# Substitutions in a nanobody against a bacterial CdiA-CT RNase A domain protein

The target is a CdiA-CT RNase A domain-containing protein from Actinomycetota, possibly just one domain of it.

Target sequence: MAHKFTLNQQPAQTRKAHMGGGTGGGYSSQSSNLSSNIKDLATKYPLNSEGKFGKPGVGKSTQQVPSKDPLATGKEFFKKLSVGGKTKDLANGKGKITTFPDKSTIVFRPVSTSDGSPAMSVIVKGPSGLDYKIHFVKEVG

Starting nanobody, numbered sequentially along the chain: EVQLVESGGGLVQAGESLRLSCAASGSSLIDLVIGWYRQPPGKQREGVAAIVGPDLIVYAESVKGRFAISKANAKNTVYLQMNSLRPEDTAVYYCKVRSYGVDYWGQGTQVTVSS

Here is the predicted structure of the unmutated complex.
């Protein structure tokens, strides 16, 4: 049986108002847009207990996201995760990289070198320390 | 180096509640990925509940609505409130923290639910 986790979210703005804006401690004011973008994308694509998209893949630190259209899904991920970052093309047209002020990054390669699937590297800086790859693969069935 | 100590396990009857605690030392839990995992008898360890980002909590489907993960940053402690316990919740429960790319695990605490 596959392990399935769901995001615990409230669908309406009935949450108690927090003492936000100026009262947070530590690095709360330095949160990257990538963390916020991951939260937004997680409403459609569940995260596992490590905070990663997809299910375990073949390589070390790899995940798979099955899709009827892997390239389109990979592009959706990259577009939505890149909000608020600075995007540049990789050399020789091999993909795109988005960098955030906290040095978090995402790299999207429409054709990965390992197996040809669309792939994305995700690095979230800070205490979470996320550093993994997603392969977008054709779903079966 | 992070050290984790679980407590609060024990033997309970089906339908009862338990609260597990995991006290951390050697690092603050603020902004860390923190989770509870369990290993049922004769089965592989599985994820139960985790705080995986700011305001991002995930639960295994089998415990959703019955278990609640929370943390108290002032006490550097994460909790698992387990309500409406069932015999299939019997397992060794572990807390795990990921700190800067390294996973730290507690020793585990036994939870046994009898019918």
């Amino acid at each position: 049986m596959a392990h399935k986790f769901t995001l615990n979210q409230q669908p309406a703005q009935t949450r108690k108002a927090h003492m936000g804006g100026g009262t947070g401690g530590g690095y709360s004011s330095q949160s990257s847009n990538l963390s916020s973008n991951i939260k937004d994308l997680a409403t459609k694509y569940p995260l596992n207990s490590e905070g990663k998209f997809g299910k375990p893949g073949v390589g070390k630190s790899t995940q798979q996201v099955p899709s009827k259209d892997p390239l389109a899904t990979g592009k959706e991920f990259f577009k939505k995760l890149s909000v608020g970052g600075k995007t540049k093309d990789l050399a020789n047209g091999k993909g795109k990289i988005t960098t955030f002020p906290d040095k978090s990054t995402i790299v999207f390669r429409p054709v990965s070198t390992s197996d040809g699937s669309p792939a994305m590297s995700v690095i979230v800086k800070g205490p979470s320390g996320l550093d993994y790859k997603i392969h977008f693969v054709k779903e079966v069935g | 180096e992070v050290q984790l100590v679980e407590s609060g396990g024990g033997l309970v009857q089906a339908g009862e509640s338990l609260r597990l605690s995991c006290a951390a030392s050697g690092s603050s839990l603020i902004d860390l990925v923190i989770g509870w995992y369990r290993q049922p008898p004769g089965k592989q360890r599985e994820g139960v509940a985790a705080i995986v980002g700011p305001d991002l909590i995930v639960y295994a489907e089998s415990v959703k609505g019955r278990f609640a993960i929370s943390k108290a940053n002032a006490k550097n402690t994460v909790y698992l409130q387990m309500n409406s316990l069932r015999p299939e919740d019997t397992a060794v429960y572990y807390c795990k923290v990921r700190s800067y790319g390294v996973d730290y695990w507690g020793q585990g605490t036994q939870v046994t639910v009898s019918s």

All structures here are computed, so every effect on binding is a prediction rather than a measurement.

## I57K

What does a positive charge do in place of the binder's Ile57, in CDR2? I57K is predicted to impair binding. Neither the starting design nor this variant docks reliably, so contacts cannot explain why. The starting design remains the current lead.

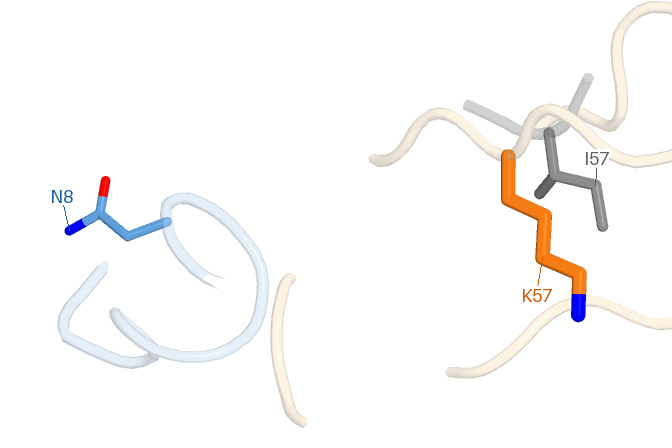
I57K beside target Asn8, with the old side chain gray, the new one orange and target residues blue. Dashes in these pictures mark polar contacts in a single prediction; a bond that most other predictions lack is treated as absent in the text.

## D31E and I57R

What if binder position 57 takes arginine while Asp31 in CDR1 lengthens to glutamate? The pair is predicted to be neutral and is not kept. The pose stays uncertain, and the two effects cannot be separated.

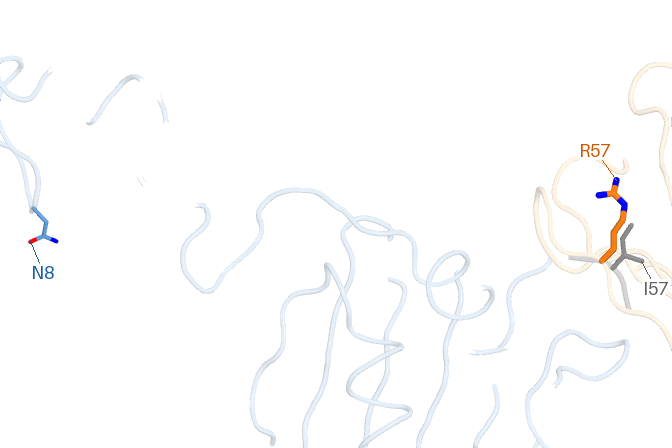
I57R with target Asn8.

## V58Q

How does a polar amide compare with the binder's Val58, in CDR2? V58Q underperforms in silico and is dropped. No dependable pose emerges to suggest a cause.

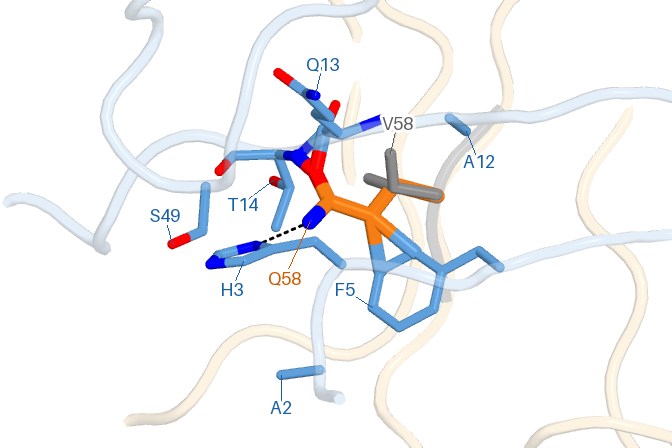
V58Q near target residues including Phe5, Gln13 and Ser49, with the old binder laid onto the new pose.

## Y100D

What follows when the binder's aromatic Tyr100, in CDR3, becomes a small acid? Y100D is expected to reduce affinity, so tyrosine stays. A broad ring gives way to a charge that is costly to bury, though the pose is too uncertain to say whether that matters.

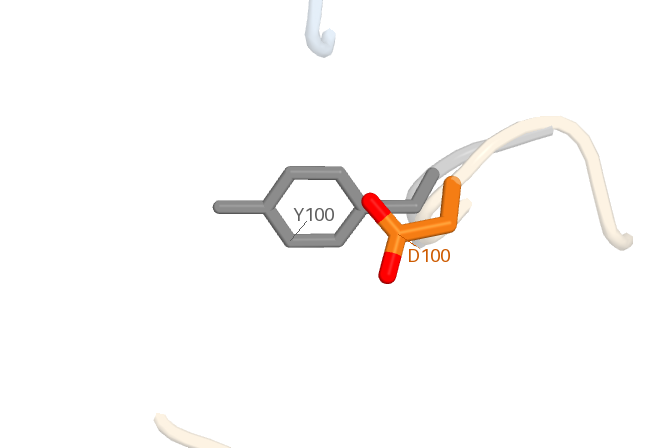
Y100D, with the old binder laid onto the new pose and no target residue close enough to draw.

## V52H

How does histidine fare at the binder's Val52, in CDR2? V52H is predicted to be deleterious and is discarded. The new ring is larger and more polar, but the model offers no trustworthy contacts to interpret.

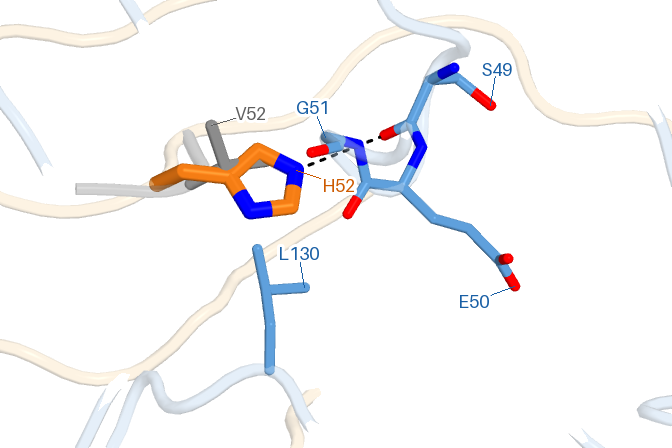
V52H with target Ser49, Glu50, Gly51 and Leu130, the old binder laid onto the new pose.

## V52T and Y59V

What happens when CDR2 gains a hydroxyl at Val52 and loses the ring of Tyr59? Together, V52T and Y59V are predicted to impair binding. Docking remains unresolved and neither can be blamed alone, so the starting design is still the current lead.

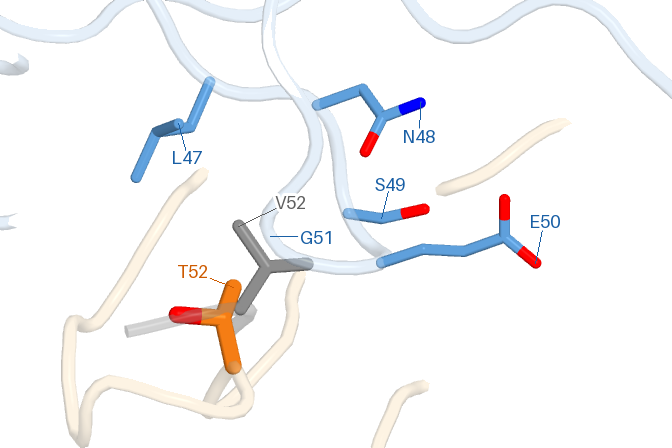
V52T with target residues Leu47 through Gly51.

## Y100W

What does a larger aromatic do at binder position 100? Y100W is expected to enhance affinity and becomes the current lead. A credible pose now appears, with Trp100 resting on the target's loop residues Gly126 and Pro127 and forming a backbone-to-backbone hydrogen bond with Pro127. Glycine and proline offer surfaces that a flat ring can cover, which may explain why tryptophan ranks above tyrosine, and tyrosine above aspartate.

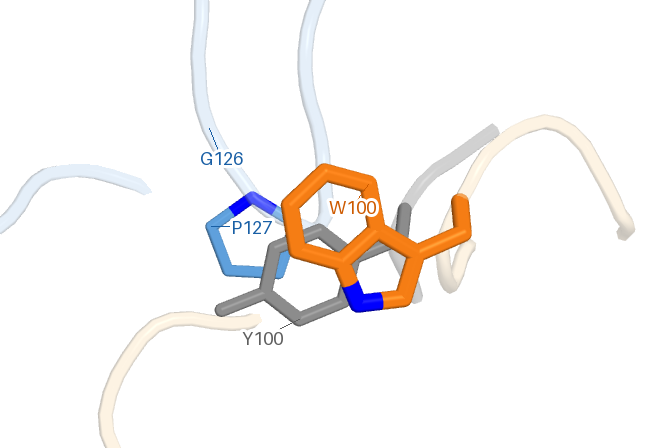
Y100W with target Gly126 and Pro127.

## P54L

What comes of exchanging the binder's rigid Pro54, in CDR2, for leucine? P54L is predicted to be strongly deleterious and is set aside. Proline lies against the target's Tyr27, whereas the variant has no reliable pose. This particular arrangement may depend on proline's shape or backbone restraint.

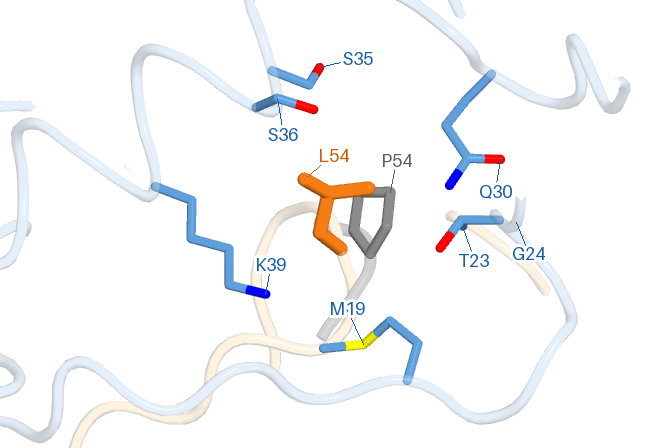
P54L with target residues including Thr23, Gly24, Ser35, Ser36 and Lys39.

## G53L and Y59F

How does CDR2 respond when Gly53 gains a side chain and Tyr59 loses its hydroxyl? With G53L and Y59F the modelled interface improves, and both enter the current lead.

Gly53 only grazes the target's Gly24 to Tyr27, while Leu53 packs against its Ile38 and Lys39. Binder residue 59 trades a backbone hydrogen bond with target Thr6 and packing on Asn8 for both kinds of contact with Gln10. As the pose shifts, the binder's Pro54 leaves target Tyr27 and its Leu56 leaves Lys39. The added hydrophobic packing may help, but neither substitution is isolated.

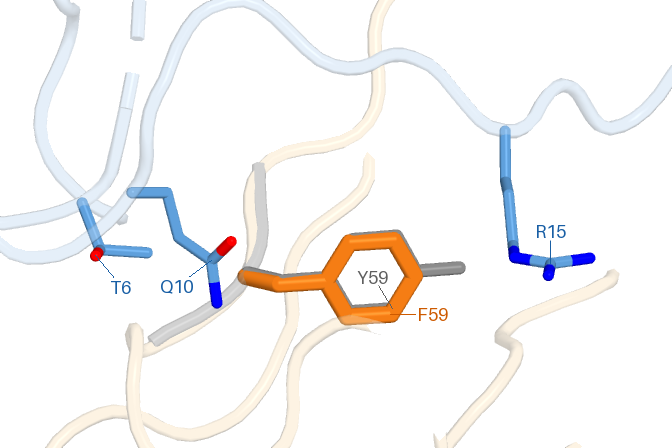
Y59F with target Thr6, Gln10 and Arg15, the old binder laid onto the new pose.

## L53R

What if the binder's new Leu53 becomes arginine? L53R is expected to reduce affinity sharply, so leucine stays. Leucine sits against the target's Ile38 and Lys39, but with arginine the model no longer settles on a pose. A positive charge plausibly fits poorly beside a hydrophobic side chain and a lysine.

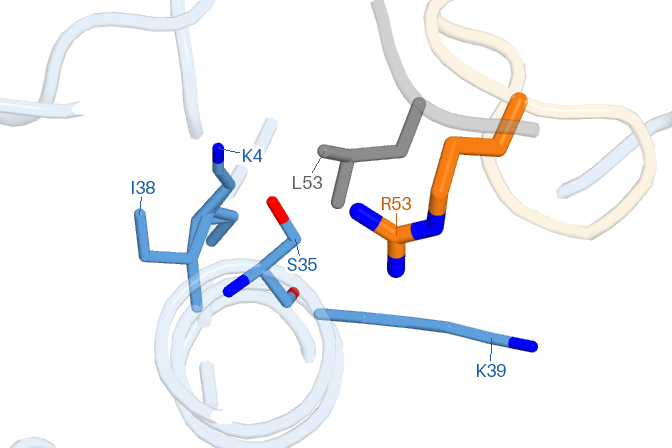
L53R with target Lys4, Ser35, Ile38 and Lys39, the variant laid onto the earlier design's pose.

## V33P

How does proline behave at the binder's Val33, in CDR1? The modelled interface deteriorates, and V33P is rejected. Proline still touches the target's Ser128 but loses valine's backbone hydrogen bond to it, probably because proline has no amide hydrogen to donate.

The binder also shifts, losing Arg98's backbone hydrogen bond to target Ser128 and Asp55's salt bridge with target Lys39. New packing on the target's His3, Glu50 and Lys39 apparently does not compensate.

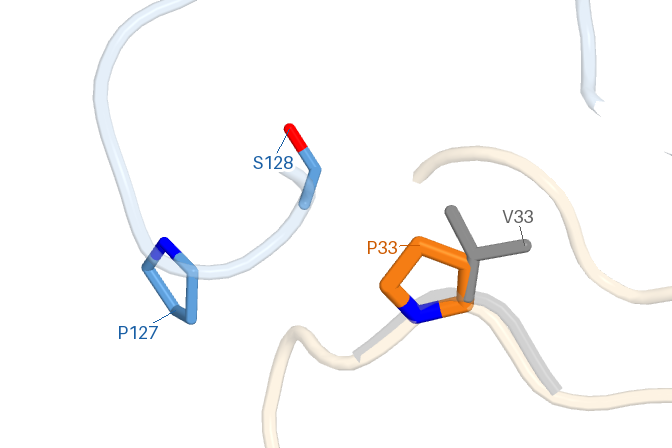
V33P with target Pro127 and Ser128, the old binder laid onto the new pose.

## P54L and R98H

What does P54L do in the present binder, alongside R98H in CDR3? The pair outperforms the current lead in silico and is carried forward. Pro54 now only brushes the target's Ala17, whereas Leu54 lies along its helix at Ser35, Ser36 and Lys39. His98 keeps arginine's backbone hydrogen bond to target Ser128 and adds packing there.

In the shifted pose, the binder's Leu56 regains target Lys39 as Leu53 and Asp55 stop packing on it, and its Val52 leaves target Ser49. The contrast with P54L alone suggests that context matters: proline no longer has a Tyr27 contact to lose. Credit cannot be divided between the two substitutions.

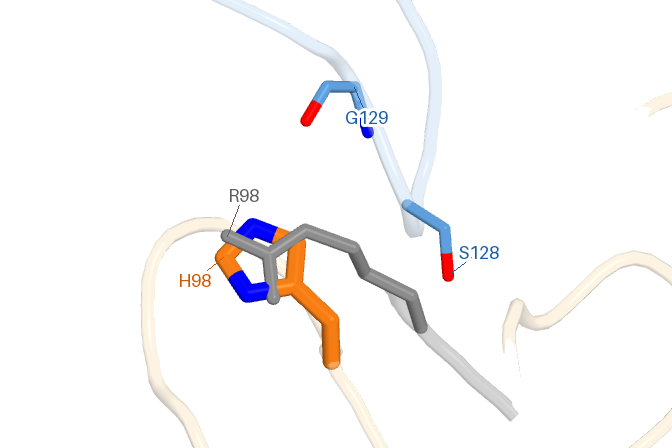
R98H with target Ser128 and Gly129.

## L54Q

How does polar glutamine compare with the binder's Leu54? L54Q is predicted to impair binding and is not retained. Leucine's packing on target Ser35, Ser36 and Lys39 disappears, and glutamine finds no lasting partner.

The binder moves, and its Leu53 and Asp55 engage target Lys39. Meanwhile its Val33 loses the hydrogen bond to target Ser128, framework Tyr37 stops packing on Ser49, and Leu56 leaves Lys39. In this setting, a nonpolar residue 54 seems to steady the pose.

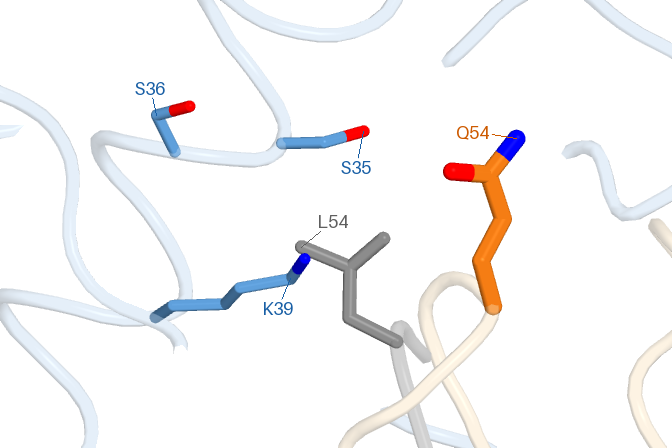
L54Q with target Ser35, Ser36 and Lys39.

## L56Q

What does the same exchange do at the binder's Leu56, further along CDR2? L56Q is predicted to be beneficial and joins the current lead. Glutamine preserves leucine's packing on target Leu7 and Lys39, while the binder's Leu53 gains contact with target Ser128. An amide may suit the charged surroundings better, although no new hydrogen bond appears to support that reading.

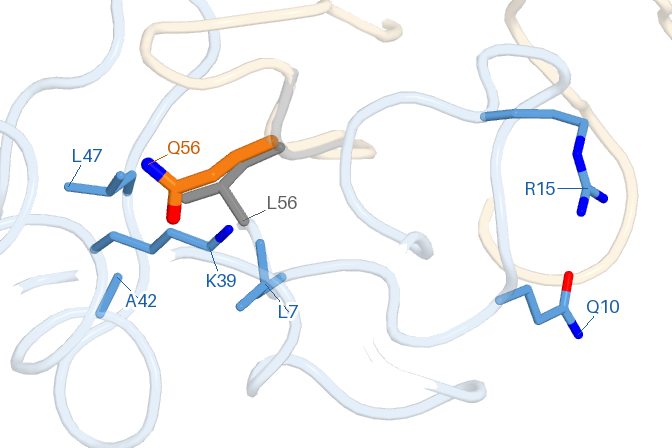
L56Q with target Leu7, Gln10, Arg15, Lys39, Ala42 and Leu47.

## S99Y

What results when the binder's small Ser99, in CDR3, becomes tyrosine? S99Y is predicted to improve binding and is adopted. Serine scarcely reaches the target's Pro127, but tyrosine packs against it, with some shift in pose. Aromatic rings often stack favorably on proline, so Tyr99 probably extends the coverage that Trp100 provides.

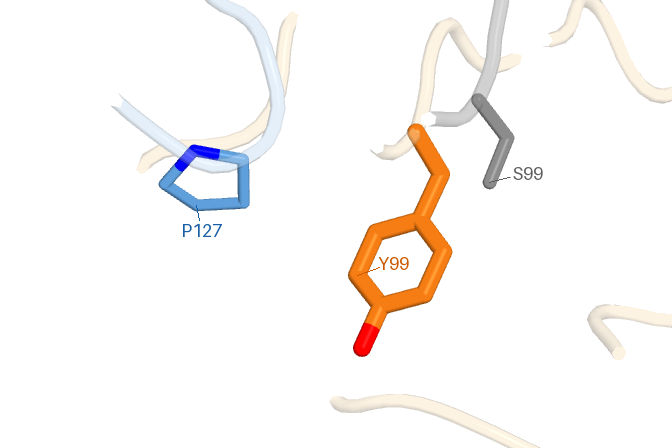
S99Y with target Pro127.

## V33Q

How does a longer, polar side chain fare at the binder's Val33? The modelled interface deteriorates markedly, and valine is kept. Valine packs on target Glu50 and Ser128 and hydrogen-bonds to Ser128 through its backbone. Glutamine loses the Glu50 contact and instead bonds to Ser128 through its side chain.

The binder shifts, and although its Asp31 gains a backbone hydrogen bond to target Ser128, His98 loses its own and Leu53 loses its packing there. As with proline, the likely cost is a disturbed backbone fit around Ser128.

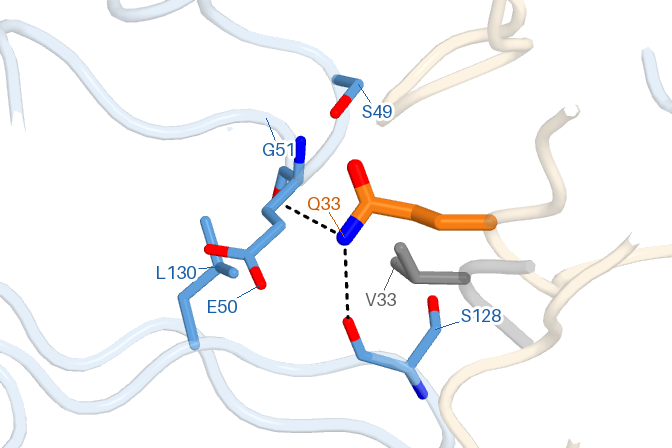
V33Q with target Ser49, Glu50, Gly51, Ser128 and Leu130.

## F59L

What changes when the binder's Phe59 becomes leucine? F59L is expected to leave affinity about the same, and phenylalanine stays. By now neither residue holds a steady target contact, which probably explains the tolerance. The pose shifts and the binder's Val58 meets target Asn48, without evident benefit.

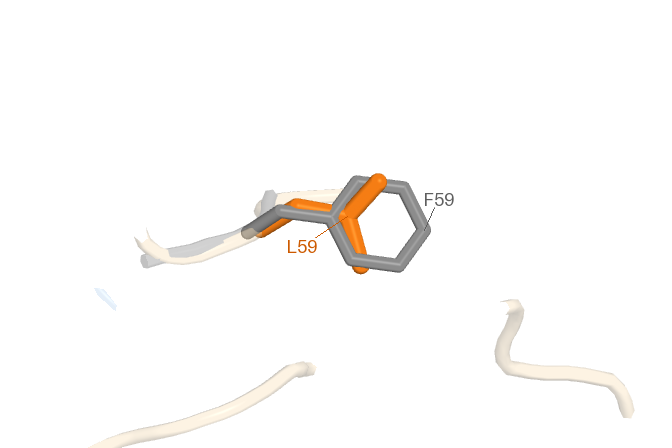
F59L, with the old binder laid onto the new pose and no target residue close enough to draw.

## L32A and A50P

What happens when the binder's Leu32 in CDR1 shrinks to alanine and Ala50 in CDR2 becomes proline? The pair underperforms badly in silico and is discarded. Leu32 packs on target Pro127 and Ala50 on target Ser49, but the variant cannot be placed with confidence. Lost packing, backbone strain from proline, or both could be responsible.

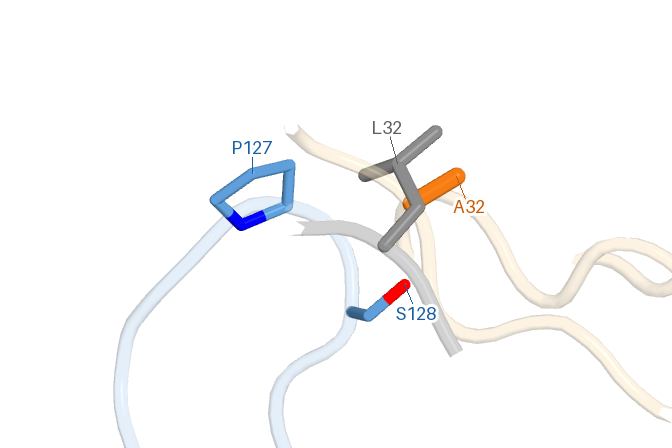
L32A with target Pro127 and Ser128, the variant laid onto the earlier design's pose.

## The resulting design

The best design overall is the lead established by S99Y, carrying G53L, P54L, L56Q, Y59F, R98H, S99Y and Y100W. It far outperforms the starting nanobody in silico, and its interface is predicted with confidence.

Final sequence: EVQLVESGGGLVQAGESLRLSCAASGSSLIDLVIGWYRQPPGKQREGVAAIVLLDQIVFAESVKGRFAISKANAKNTVYLQMNSLRPEDTAVYYCKVHYWGVDYWGQGTQVTVSS

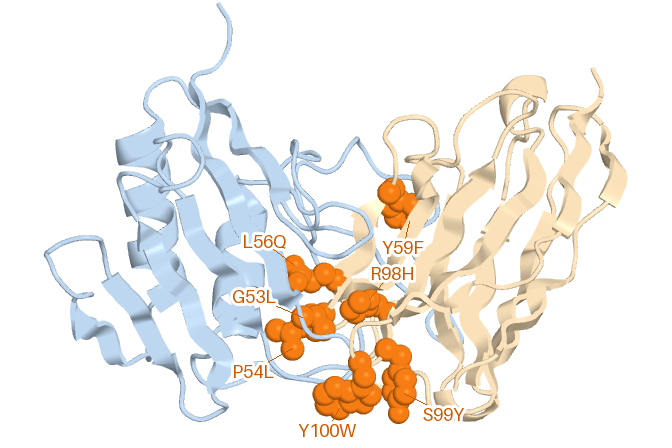
The final complex, with the target pale blue, the binder pale orange and side chains that differ from the start as orange spheres.

## What this target asks of a binder

The predictions favor covering the target's Gly126–Pro127 loop with aromatics at binder positions 99 and 100, with Leu32 alongside. At neighboring target Ser128, they favor keeping the backbone hydrogen bonds from the binder's compact Val33 and from His98.

They also favor nonpolar side chains at binder positions 53 and 54. Leu53 ends up on target Ser128 and Leu130, and Leu54 on the helix at Ser35, Ser36 and Lys39, though leucine at 54 is favored only with the other substitutions present. Binder position 56 prefers glutamine to leucine beside target Lys39, while position 59 accepts phenylalanine or leucine.

The target's Leu47–Gly51 loop meets the binder's Tyr37, Ala50, Val52 and Val58. Its Glu50 forms a salt bridge with binder Lys96 but also lies near the like-charged binder Asp103, and neither pairing is tested here.

On the binder, the predictions argue against proline or glutamine at 33, arginine at 53, glutamine at 54, and L32A combined with A50P. With less certainty, because no reliable pose supports them, they also disfavor histidine at 52, lysine at 57, glutamine at 58 and aspartate at 100.